The target was a PIN domain nuclease, possibly one domain of a larger protein, from the TACK group of archaea.

Target sequence: MPRQQRAVIDTNILIFDTFEDTENHAEASSLLNSLTEWIIPSLVIHEYIWALRGLGLGFREAREKTLEYLLDAKTTLVQVKLEDILHSLRRSTNFQDYNDLVILSTAQRTVKVLATYDQELRRRALSVGMQVLP

Its site combined helices and loops bearing aromatic, aliphatic and acidic side chains, and was addressed by a helical minibinder of 68 residues.

Starting binder sequence: MSIASLFERVAERGYPTPPEFLAIRILVKSGALSSGAQRELGEIFAEYERTDDRDAFRRKLRRYLRRR

Modelled complex:
């Protein structure tokens, strides 16, 4: 049987895949290509399109790039649940932690594999027994 | 479409908009920039988040950009 590799995708993976002028672009693109399924929390889509706005993209282009991920055959969108929100609110110590811990909770309750370049989030995921990519 | 002008826009305005702050946080936390740049920018943004001191933020960010 073909090997199946599924992961929850953090926003930074999508940003690096999108922008060729980042140091991690080639690795992020290769990682996404190697996966059989991209489990994308709905929060990640919200972060992605807002980050594109912050990077200076107009809405038409931001929409096109976002739809490319959402409509990809590998994509499974996963809704944020109350349990993810409560997990984050109970553990966050600042606003910076909140979104990361929602994403962490989503990964814990789905496939326990997280794709991220965020070192603090990597540390948290490893500490609860998850696999972290790359 | 590139990341190149984001920091210049923020420095000229003197503060980031919420979408710009989100983009910068993602880039800095994820190692999109050199490790020296990541640490320095991360400290500048973390201080701003704690203090809401736009003058200090603008000053430090402009200094950083002039050196780069």
């Amino acid at each position: 049987m073909p090997r199946q590799q599924r992961a929850v995708i953090d926003t930074n993976i999508l940003i690096f895949d999108t922008f060729e002028d980042t140091e991690n672009h080639a690795e992020a693109s290769s990682l996404l290509n190697s996966l059989t399924e991209w489990i994308i929390p709905s929060l990640v889509i919200h972060e992605y399109i807002w980050a594109l706005r912050g990077l200076g993209l107009g809405f038409r282009e931001a929409r096109e790039k976002t739809l490319e991920y959402l409509l990809d055959a590998k994509t499974t969108l996963v809704q944020v649940k109350l349990e993810d929100i409560l997990h984050s609110l109970r553990r966050s110590t600042n606003f910076q932690d909140y979104n990361d811990l929602v994403i962490l909770s989503t990964a814990q309750r789905t496939v326990k594999v997280l794709a991220t370049y965020d070192q603090e989030l990597r540390r948290r995921a490893l500490s609860v027994g998850m696999q972290v990519l790359p | 479409m590139s990341i190149a002008s984001l920091f210049e826009r923020v420095a000229e305005r003197g503060y980031p908009t919420p979408p710009e702050f989100l983009a910068i946080r993602i880039l800095v936390k994820s190692g999109a920039l050199s490790s020296g740049a990541q640490r320095e920018l991360g400290e500048i943004f973390a201080e701003y988040e704690r203090t809401d001191d736009r003058d200090a933020f603008r000053r430090k960010l402009r200094r950083y950009l002039r050196r780069r």

All structures and outcomes were computed, and none was measured by experiment.

In the starting model, binder helix 2 supplied most of the interface. Its Pro19, Glu20, Leu22 and Ala23 lay along the target helix spanning Glu47 to Leu55. Farther along, binder Arg25 met target Gln96, Ile26 met Thr11 and Asn12, and Lys29 formed salt bridges with Asp100 and Asp118. Each mutant was built from, and compared with, the best design so far.

With Leu6→Val and Ser30→Ala, the binder was predicted to hold the target more firmly. Leu6 had only grazed target Gly54 and Leu55, whereas Val6 settled against Leu55. Ala30 gave up the serine's hydrogen bond to target Asn12 and its contact with Tyr117, but still rested on Asn12 and Phe16. Binder Ile3 also reached target Thr22. Better nonpolar packing may have outweighed the lost bond, and both mutations were kept.

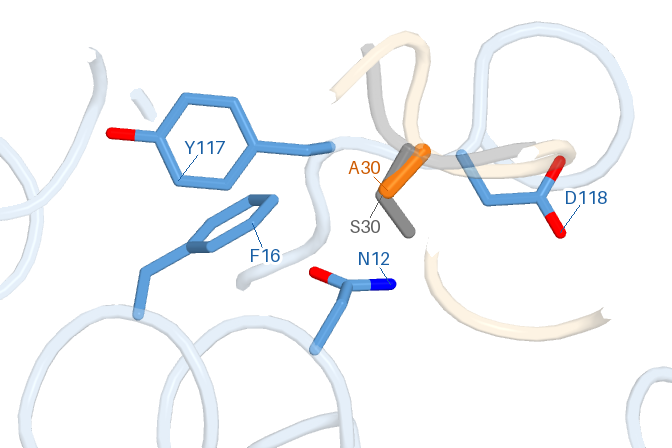
Ser30→Ala, with the old side chain in gray, the new one in orange, and target Asn12, Phe16, Tyr117 and Asp118 in blue. In every panel, a dashed line is a polar contact in that particular model; the text follows the consensus of the predictions, so the two can differ.

Introducing Met1→Leu, Glu20→Val, Leu22→Ile and Glu49→Asn gave much looser predicted binding. The original residues had touched target Phe19 and Leu57 (Met1), Gly54 (Glu20), Glu47 and Trp50 (Leu22), and Gln96 (Glu49). The mutant could not be placed reliably and was discarded. Two new β-branched residues may have strained helix 2, although no single cause was isolated.

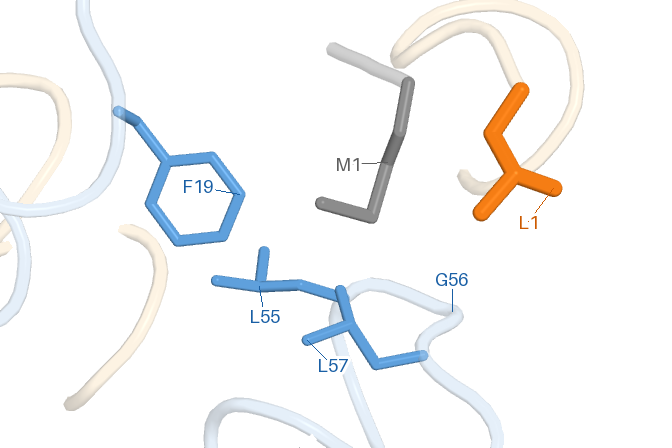
Met1→Leu, laid onto the earlier design's pose, near target Phe19, Leu55 and Leu57.

The computed outcome for Phe7→Leu, Glu8→Arg and Arg58→Glu was a gain. None of these positions contacted the target consistently, before or after. Elsewhere, binder Met1 exchanged target Leu57 for Leu55 and gained a backbone hydrogen bond to Asp21, Ile26 reached target Ile15, and Ile3 left target Phe19 and Thr22. The benefit was presumably indirect, perhaps a resettling of helix 1. All three mutations were carried forward.

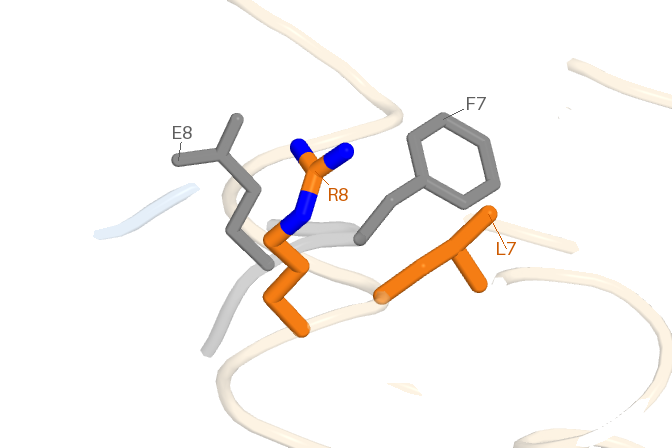
Phe7→Leu and Glu8→Arg, with no target residue close enough to be drawn.

The mutant carrying Phe21→Thr and Lys29→His was predicted to be strongly detrimental. Position 21 made no lasting target contact in either form. His29 lay against target Gln96, abandoning the lysine's salt bridges with Asp100 and Asp118, while binder Ile26 lost target Ile15 and Glu47. Histidine, shorter and mostly neutral, probably suited this acidic patch poorly. Neither mutation was kept.

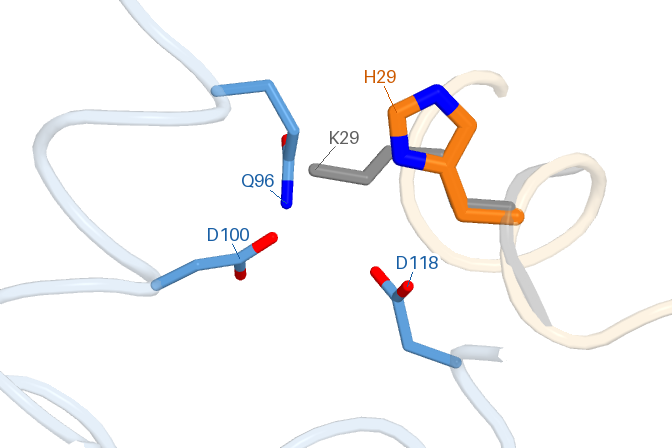
Lys29→His with target Gln96, Asp100 and Asp118.

Together, Phe21→Leu, Leu27→Tyr, Ala30→Leu and Glu49→Asp were likely a large setback. Binder Leu27 and Ala30 had shared target Phe16, with Ala30 also against Asn12 and Tyr117, and Glu49 had touched target Phe95. No dependable complex emerged, so crowding around Phe16 by two larger side chains remained only a plausible explanation. The set was dropped.

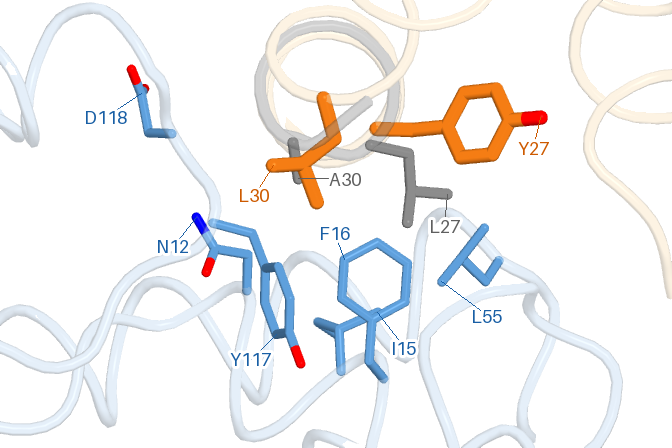
Ala30→Leu and Leu27→Tyr with target Asn12, Ile15, Phe16 and Tyr117.

With Leu22→Ile, Ala23→Phe and Glu49→Asn, the modelled binder held the target far less firmly. Ile22 retained target Trp50 but lost Glu47, and binder Ile26 lost Ile15 and Glu47. Phe23 met the same target residues as the alanine (Ala51, Gly54 and Leu55), and Asn49 stayed on Phe95. The bulky ring may have wedged the helices apart, or isoleucine may have lacked leucine's reach. None was retained.

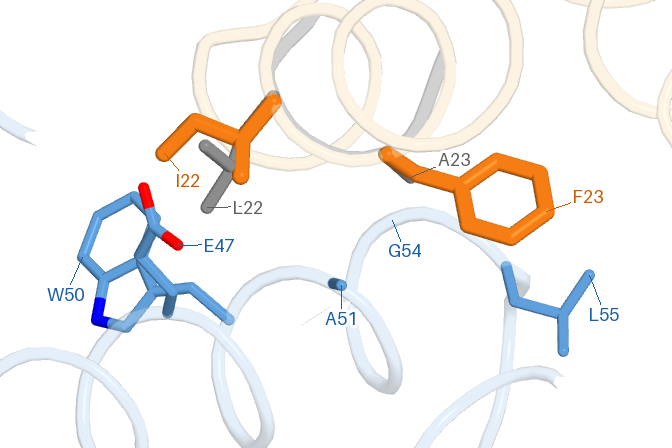
Ala23→Phe and Leu22→Ile with target Glu47, Trp50, Ala51, Gly54 and Leu55.

When Val6→Thr, Leu27→Asn and Lys29→Tyr were introduced, predicted binding loosened greatly. The binder's position became uncertain, and the mutant was set aside. Polar groups had replaced the nonpolar side chains facing target Leu55 and Phe16, and tyrosine removed the charge that had paired with Asp100 and Asp118. Any of these changes could have contributed.

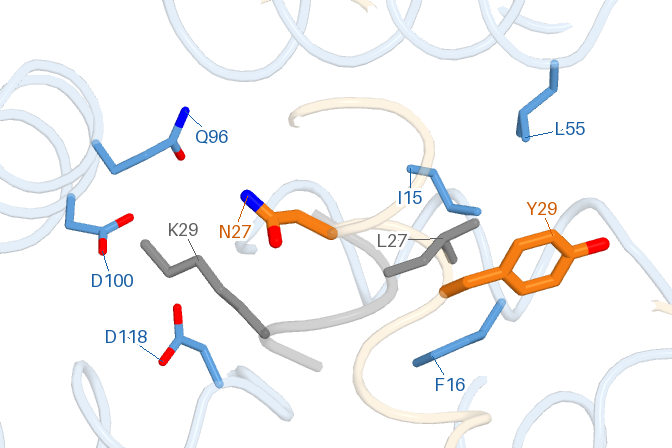
Lys29→Tyr and Leu27→Asn, laid onto the earlier design's pose, near target Phe16, Asp100 and Asp118.

Relative to the best design so far, Leu22→Tyr with Ala30→Gln produced a large computed loss. Both enlarged residues within the interface, one against target Glu47 and Trp50 and the other against Asn12, Phe16 and Tyr117. Space may have been insufficient, but the model offered no trustworthy arrangement in which to check. The pair was not kept.

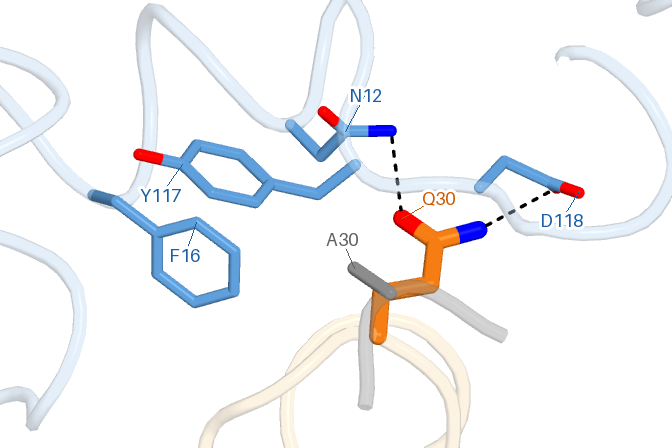
Ala30→Gln with target Asn12, Phe16, Tyr117 and Asp118.

Modelling judged Arg25→His with Lys29→Ile highly detrimental. Arg25 had rested on target Gln96, and Lys29 had paired with Asp100 and Asp118. The mutant found no well-defined binding mode and was rejected. Removing two long, positive side chains probably left helix 2 poorly matched to the acidic part of the site.

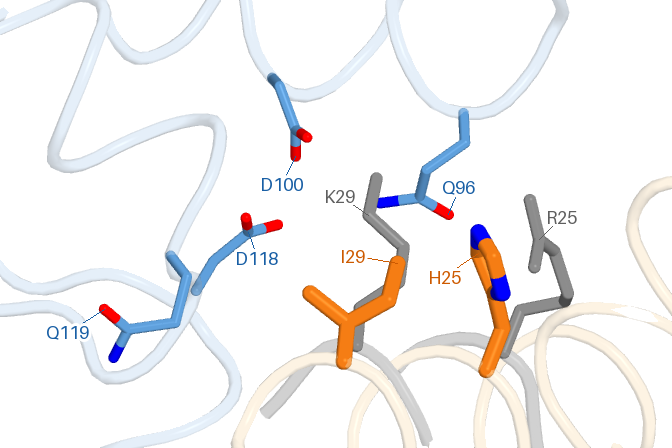
Lys29→Ile and Arg25→His with target Gln96, Asp100, Asp118 and Gln119.

The combination of Ser34→Gly, Gly36→Asp, Glu40→Val and Arg68→Gln was likely an improvement. None of these positions engaged the target steadily in either design, yet the interface shifted. Binder Arg25 gained a salt bridge with target Asp100, Lys29 gained one with Glu120, and Tyr48 reached Gln96. Meanwhile, binder Ile26 lost target Ile15 and Glu47, and Leu27 lost Phe16. Changes in and just before helix 3 may have repositioned the binder toward the acidic patch. All four were carried forward.

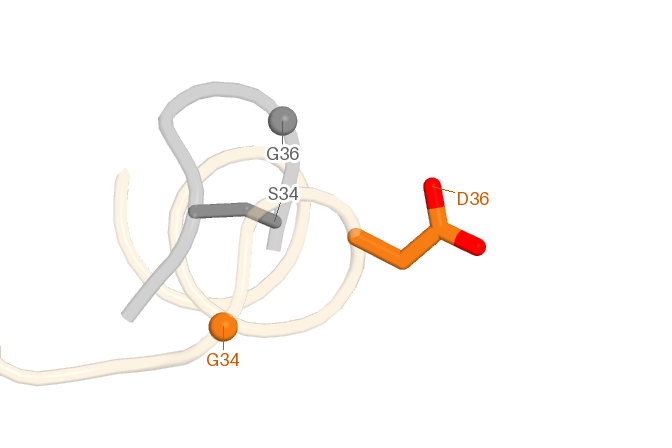
Ser34→Gly and Gly36→Asp, with no target residue near enough to be shown.

With Leu22→Asp and Glu49→Ala, the binder was expected to hold the target much less firmly. Alanine removed a side chain that lay near the like charges of target Asp97 and Glu120, but that also leaned on Asn94 and Gln96. Aspartate put a negative charge where leucine had covered target Trp50 and Glu47, plausibly trading packing for repulsion. No reliable complex was obtained, and both were discarded.

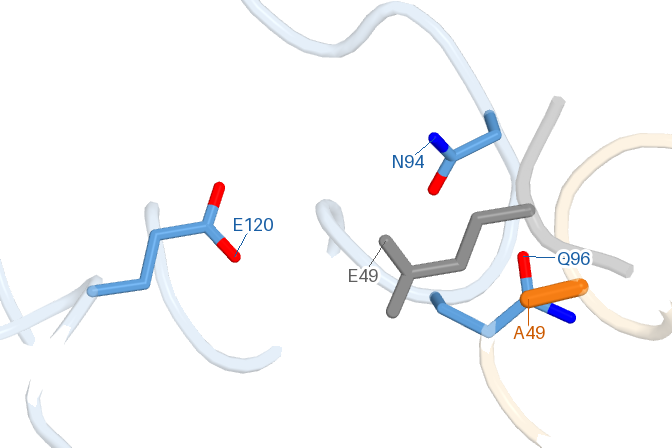
Glu49→Ala, laid onto the earlier design's pose, near target Asn94, Gln96 and Glu120.

Introducing Pro19→Gln, Ala23→Thr and Asp52→Ala led to far looser computed binding. Pro19 had sat on target Trp50 and Arg53, Ala23 on Ala51, Gly54 and Leu55, and Asp52 on Phe95. The new contacts could not be established, but larger, polar residues at 19 and 23 may have hindered the close approach of the helices. The mutant was dropped.

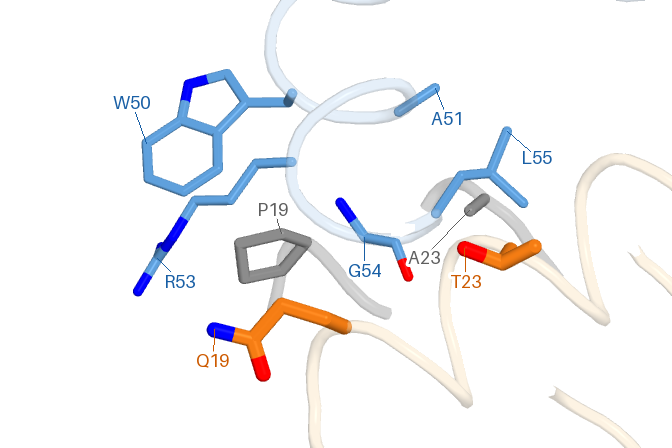
Ala23→Thr and Pro19→Gln with target Trp50, Ala51, Arg53, Gly54 and Leu55.

The predicted outcome for Pro19→Ala, Phe21→Leu, Arg25→Asn and Ala32→Pro was a loss. Ala19 kept target Arg53 but not Trp50, Leu21 lost a marginal contact with Gln96, and Pro32 left Phe16. Asn25 merely brushed target Gln96, lacking the arginine's hydrogen bond to that backbone and its salt bridge with Asp100. Binder Tyr48 also left Gln96, and Glu49 lost its backbone hydrogen bond to target Asn94. Binder Leu27 regained Phe16 and Lys29 switched from Glu120 to Asp100 and Asp118, apparently without compensating. The set was not kept.

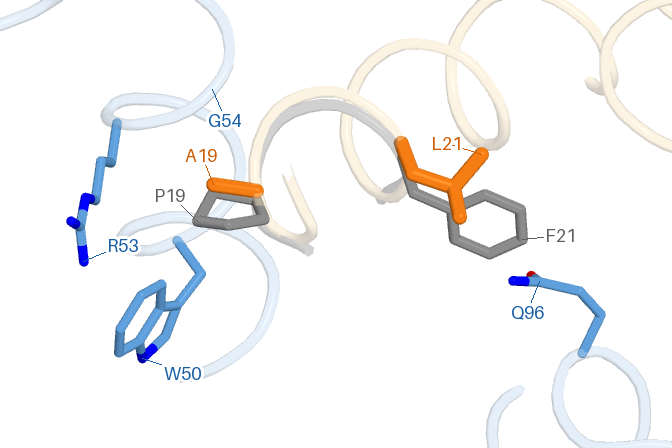
Pro19→Ala and Phe21→Leu with target Trp50, Arg53, Gly54 and Gln96.

For Phe45→Tyr with Leu61→Ile, the computed verdict was strongly detrimental. Unlike the phenylalanine, Tyr45 touched and hydrogen-bonded to target Gln96, while position 61 stayed out of the interface. Binder Glu49 traded its backbone bond to Asn94 for a bond to Gln96, and Lys29 gained salt bridges with Asp100 and Asp118. Binder Tyr48 lost Gln96 and Ile26 lost Thr11. These mixed changes did not explain so large a decline. The pair was rejected.

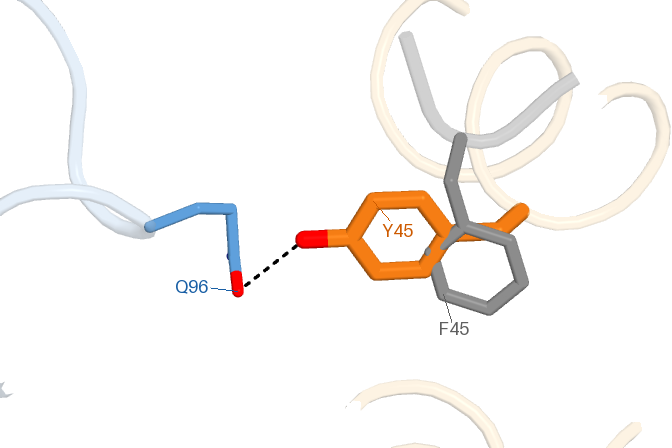
Phe45→Tyr with target Gln96.

Phe21→Ser with Leu22→Asp was likely a major setback. Phe21 had only skimmed target Gln96, whereas Leu22 had lain against Glu47 and Trp50. The mutant had no credible placement and was discarded. A carboxylate beside Glu47 was again a reasonable suspect, although losing the phenylalanine could also have disturbed the binder's fold.

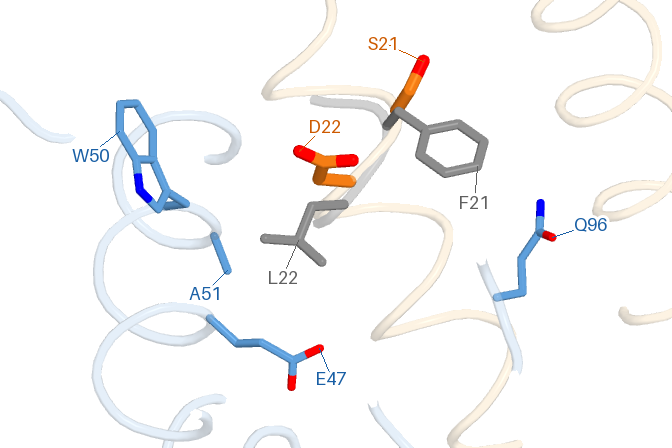
Leu22→Asp and Phe21→Ser with target Glu47, Trp50, Ala51 and Gln96.

With Leu22→Asp, Asp55→Pro and Arg62→Val, the binder's predicted hold on the target was far weaker. Asp55 and Arg62, in helix 4, had made no persistent target contact, and the mutant's position could not be resolved. Loss of leucine's packing on target Glu47 and Trp50 was the simplest reading, though proline might also have perturbed helix 4. The mutant was not carried forward.

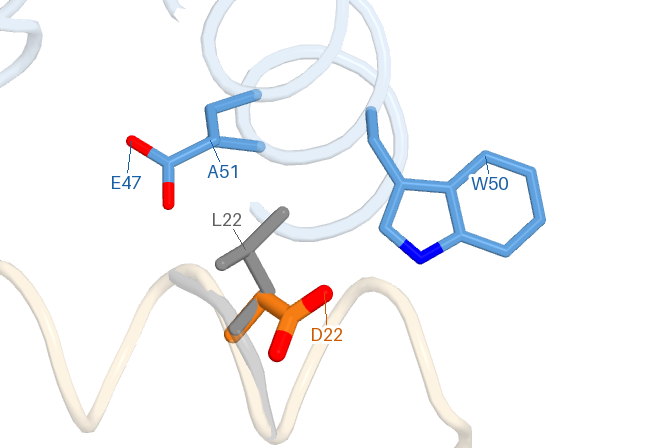
Leu22→Asp with target Glu47, Trp50 and Ala51.

Introducing Ser2→Asp and Arg62→Val gave tighter predicted binding. Asp2 lost the serine's faint contact with target Asp21, and position 62 remained outside the interface. Binder Arg9 lost its hydrogen bond to the backbone of target Gly54, while Glu49 no longer lay near Asp97. Reduced repulsion may have helped, but the contacts gave no clear explanation. Both mutations were kept, and the result suggested that Val62 had not driven the preceding loss.

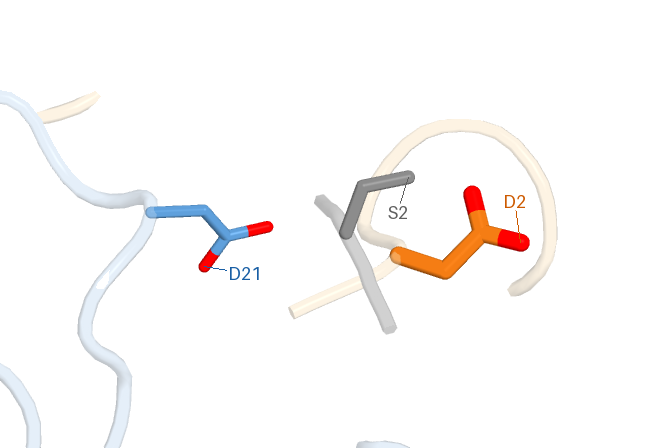
Ser2→Asp with target Asp21.

This mutant was the best design overall, with a confidently modelled interface and a far better predicted outcome than the start. It carried Ser2→Asp, Leu6→Val, Phe7→Leu, Glu8→Arg, Ser30→Ala, Ser34→Gly, Gly36→Asp, Glu40→Val, Arg58→Glu, Arg62→Val and Arg68→Gln.

Final binder sequence: MDIASVLRRVAERGYPTPPEFLAIRILVKAGALGSDAQRVLGEIFAEYERTDDRDAFERKLVRYLRRQ

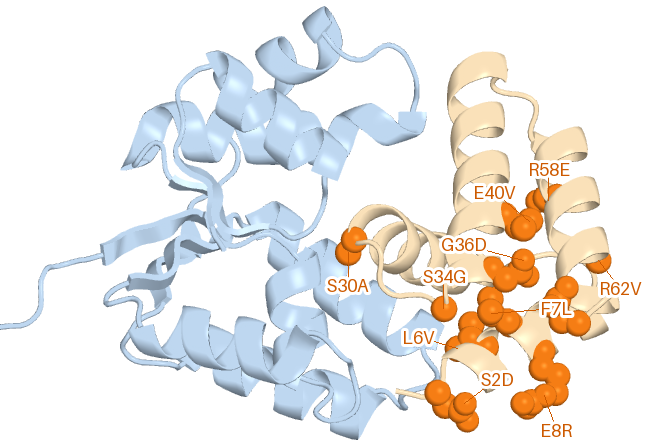
The final complex, with the target in pale blue, the binder in pale orange and side chains differing from the start as orange spheres.

The predictions favored preserving the binding face of helix 2. Against the target helix bearing Trp50, this meant nonpolar, closely fitting binder residues: proline at 19, leucine at 22 and alanine at 23. Near target Thr11, Asn12 and Phe16, it meant Ile26 followed by small side chains at 30 and 32. Toward target Asp100 and Asp118, long, positive residues were preferred at 25 and 29, although their partners varied, and in the final model Arg25 formed a salt bridge while Lys29 only lay against Asp118. Binder Met1 and Val6 supported one flank around target Leu55, and Tyr48, Glu49 and Asp52 supported the other at Asn94 to Gln96.

The predictions disfavored mutants that replaced Leu22, whether with aspartate, isoleucine or tyrosine, enlarged position 23 or 30, or removed the charge at 25 or 29. Extra hydrogen bonds did not guarantee a gain. Because mutations always came in groups, these preferences remained inferences. The computed gains came from modest trimming at positions 6 and 30 and from changes outside the main contact surface.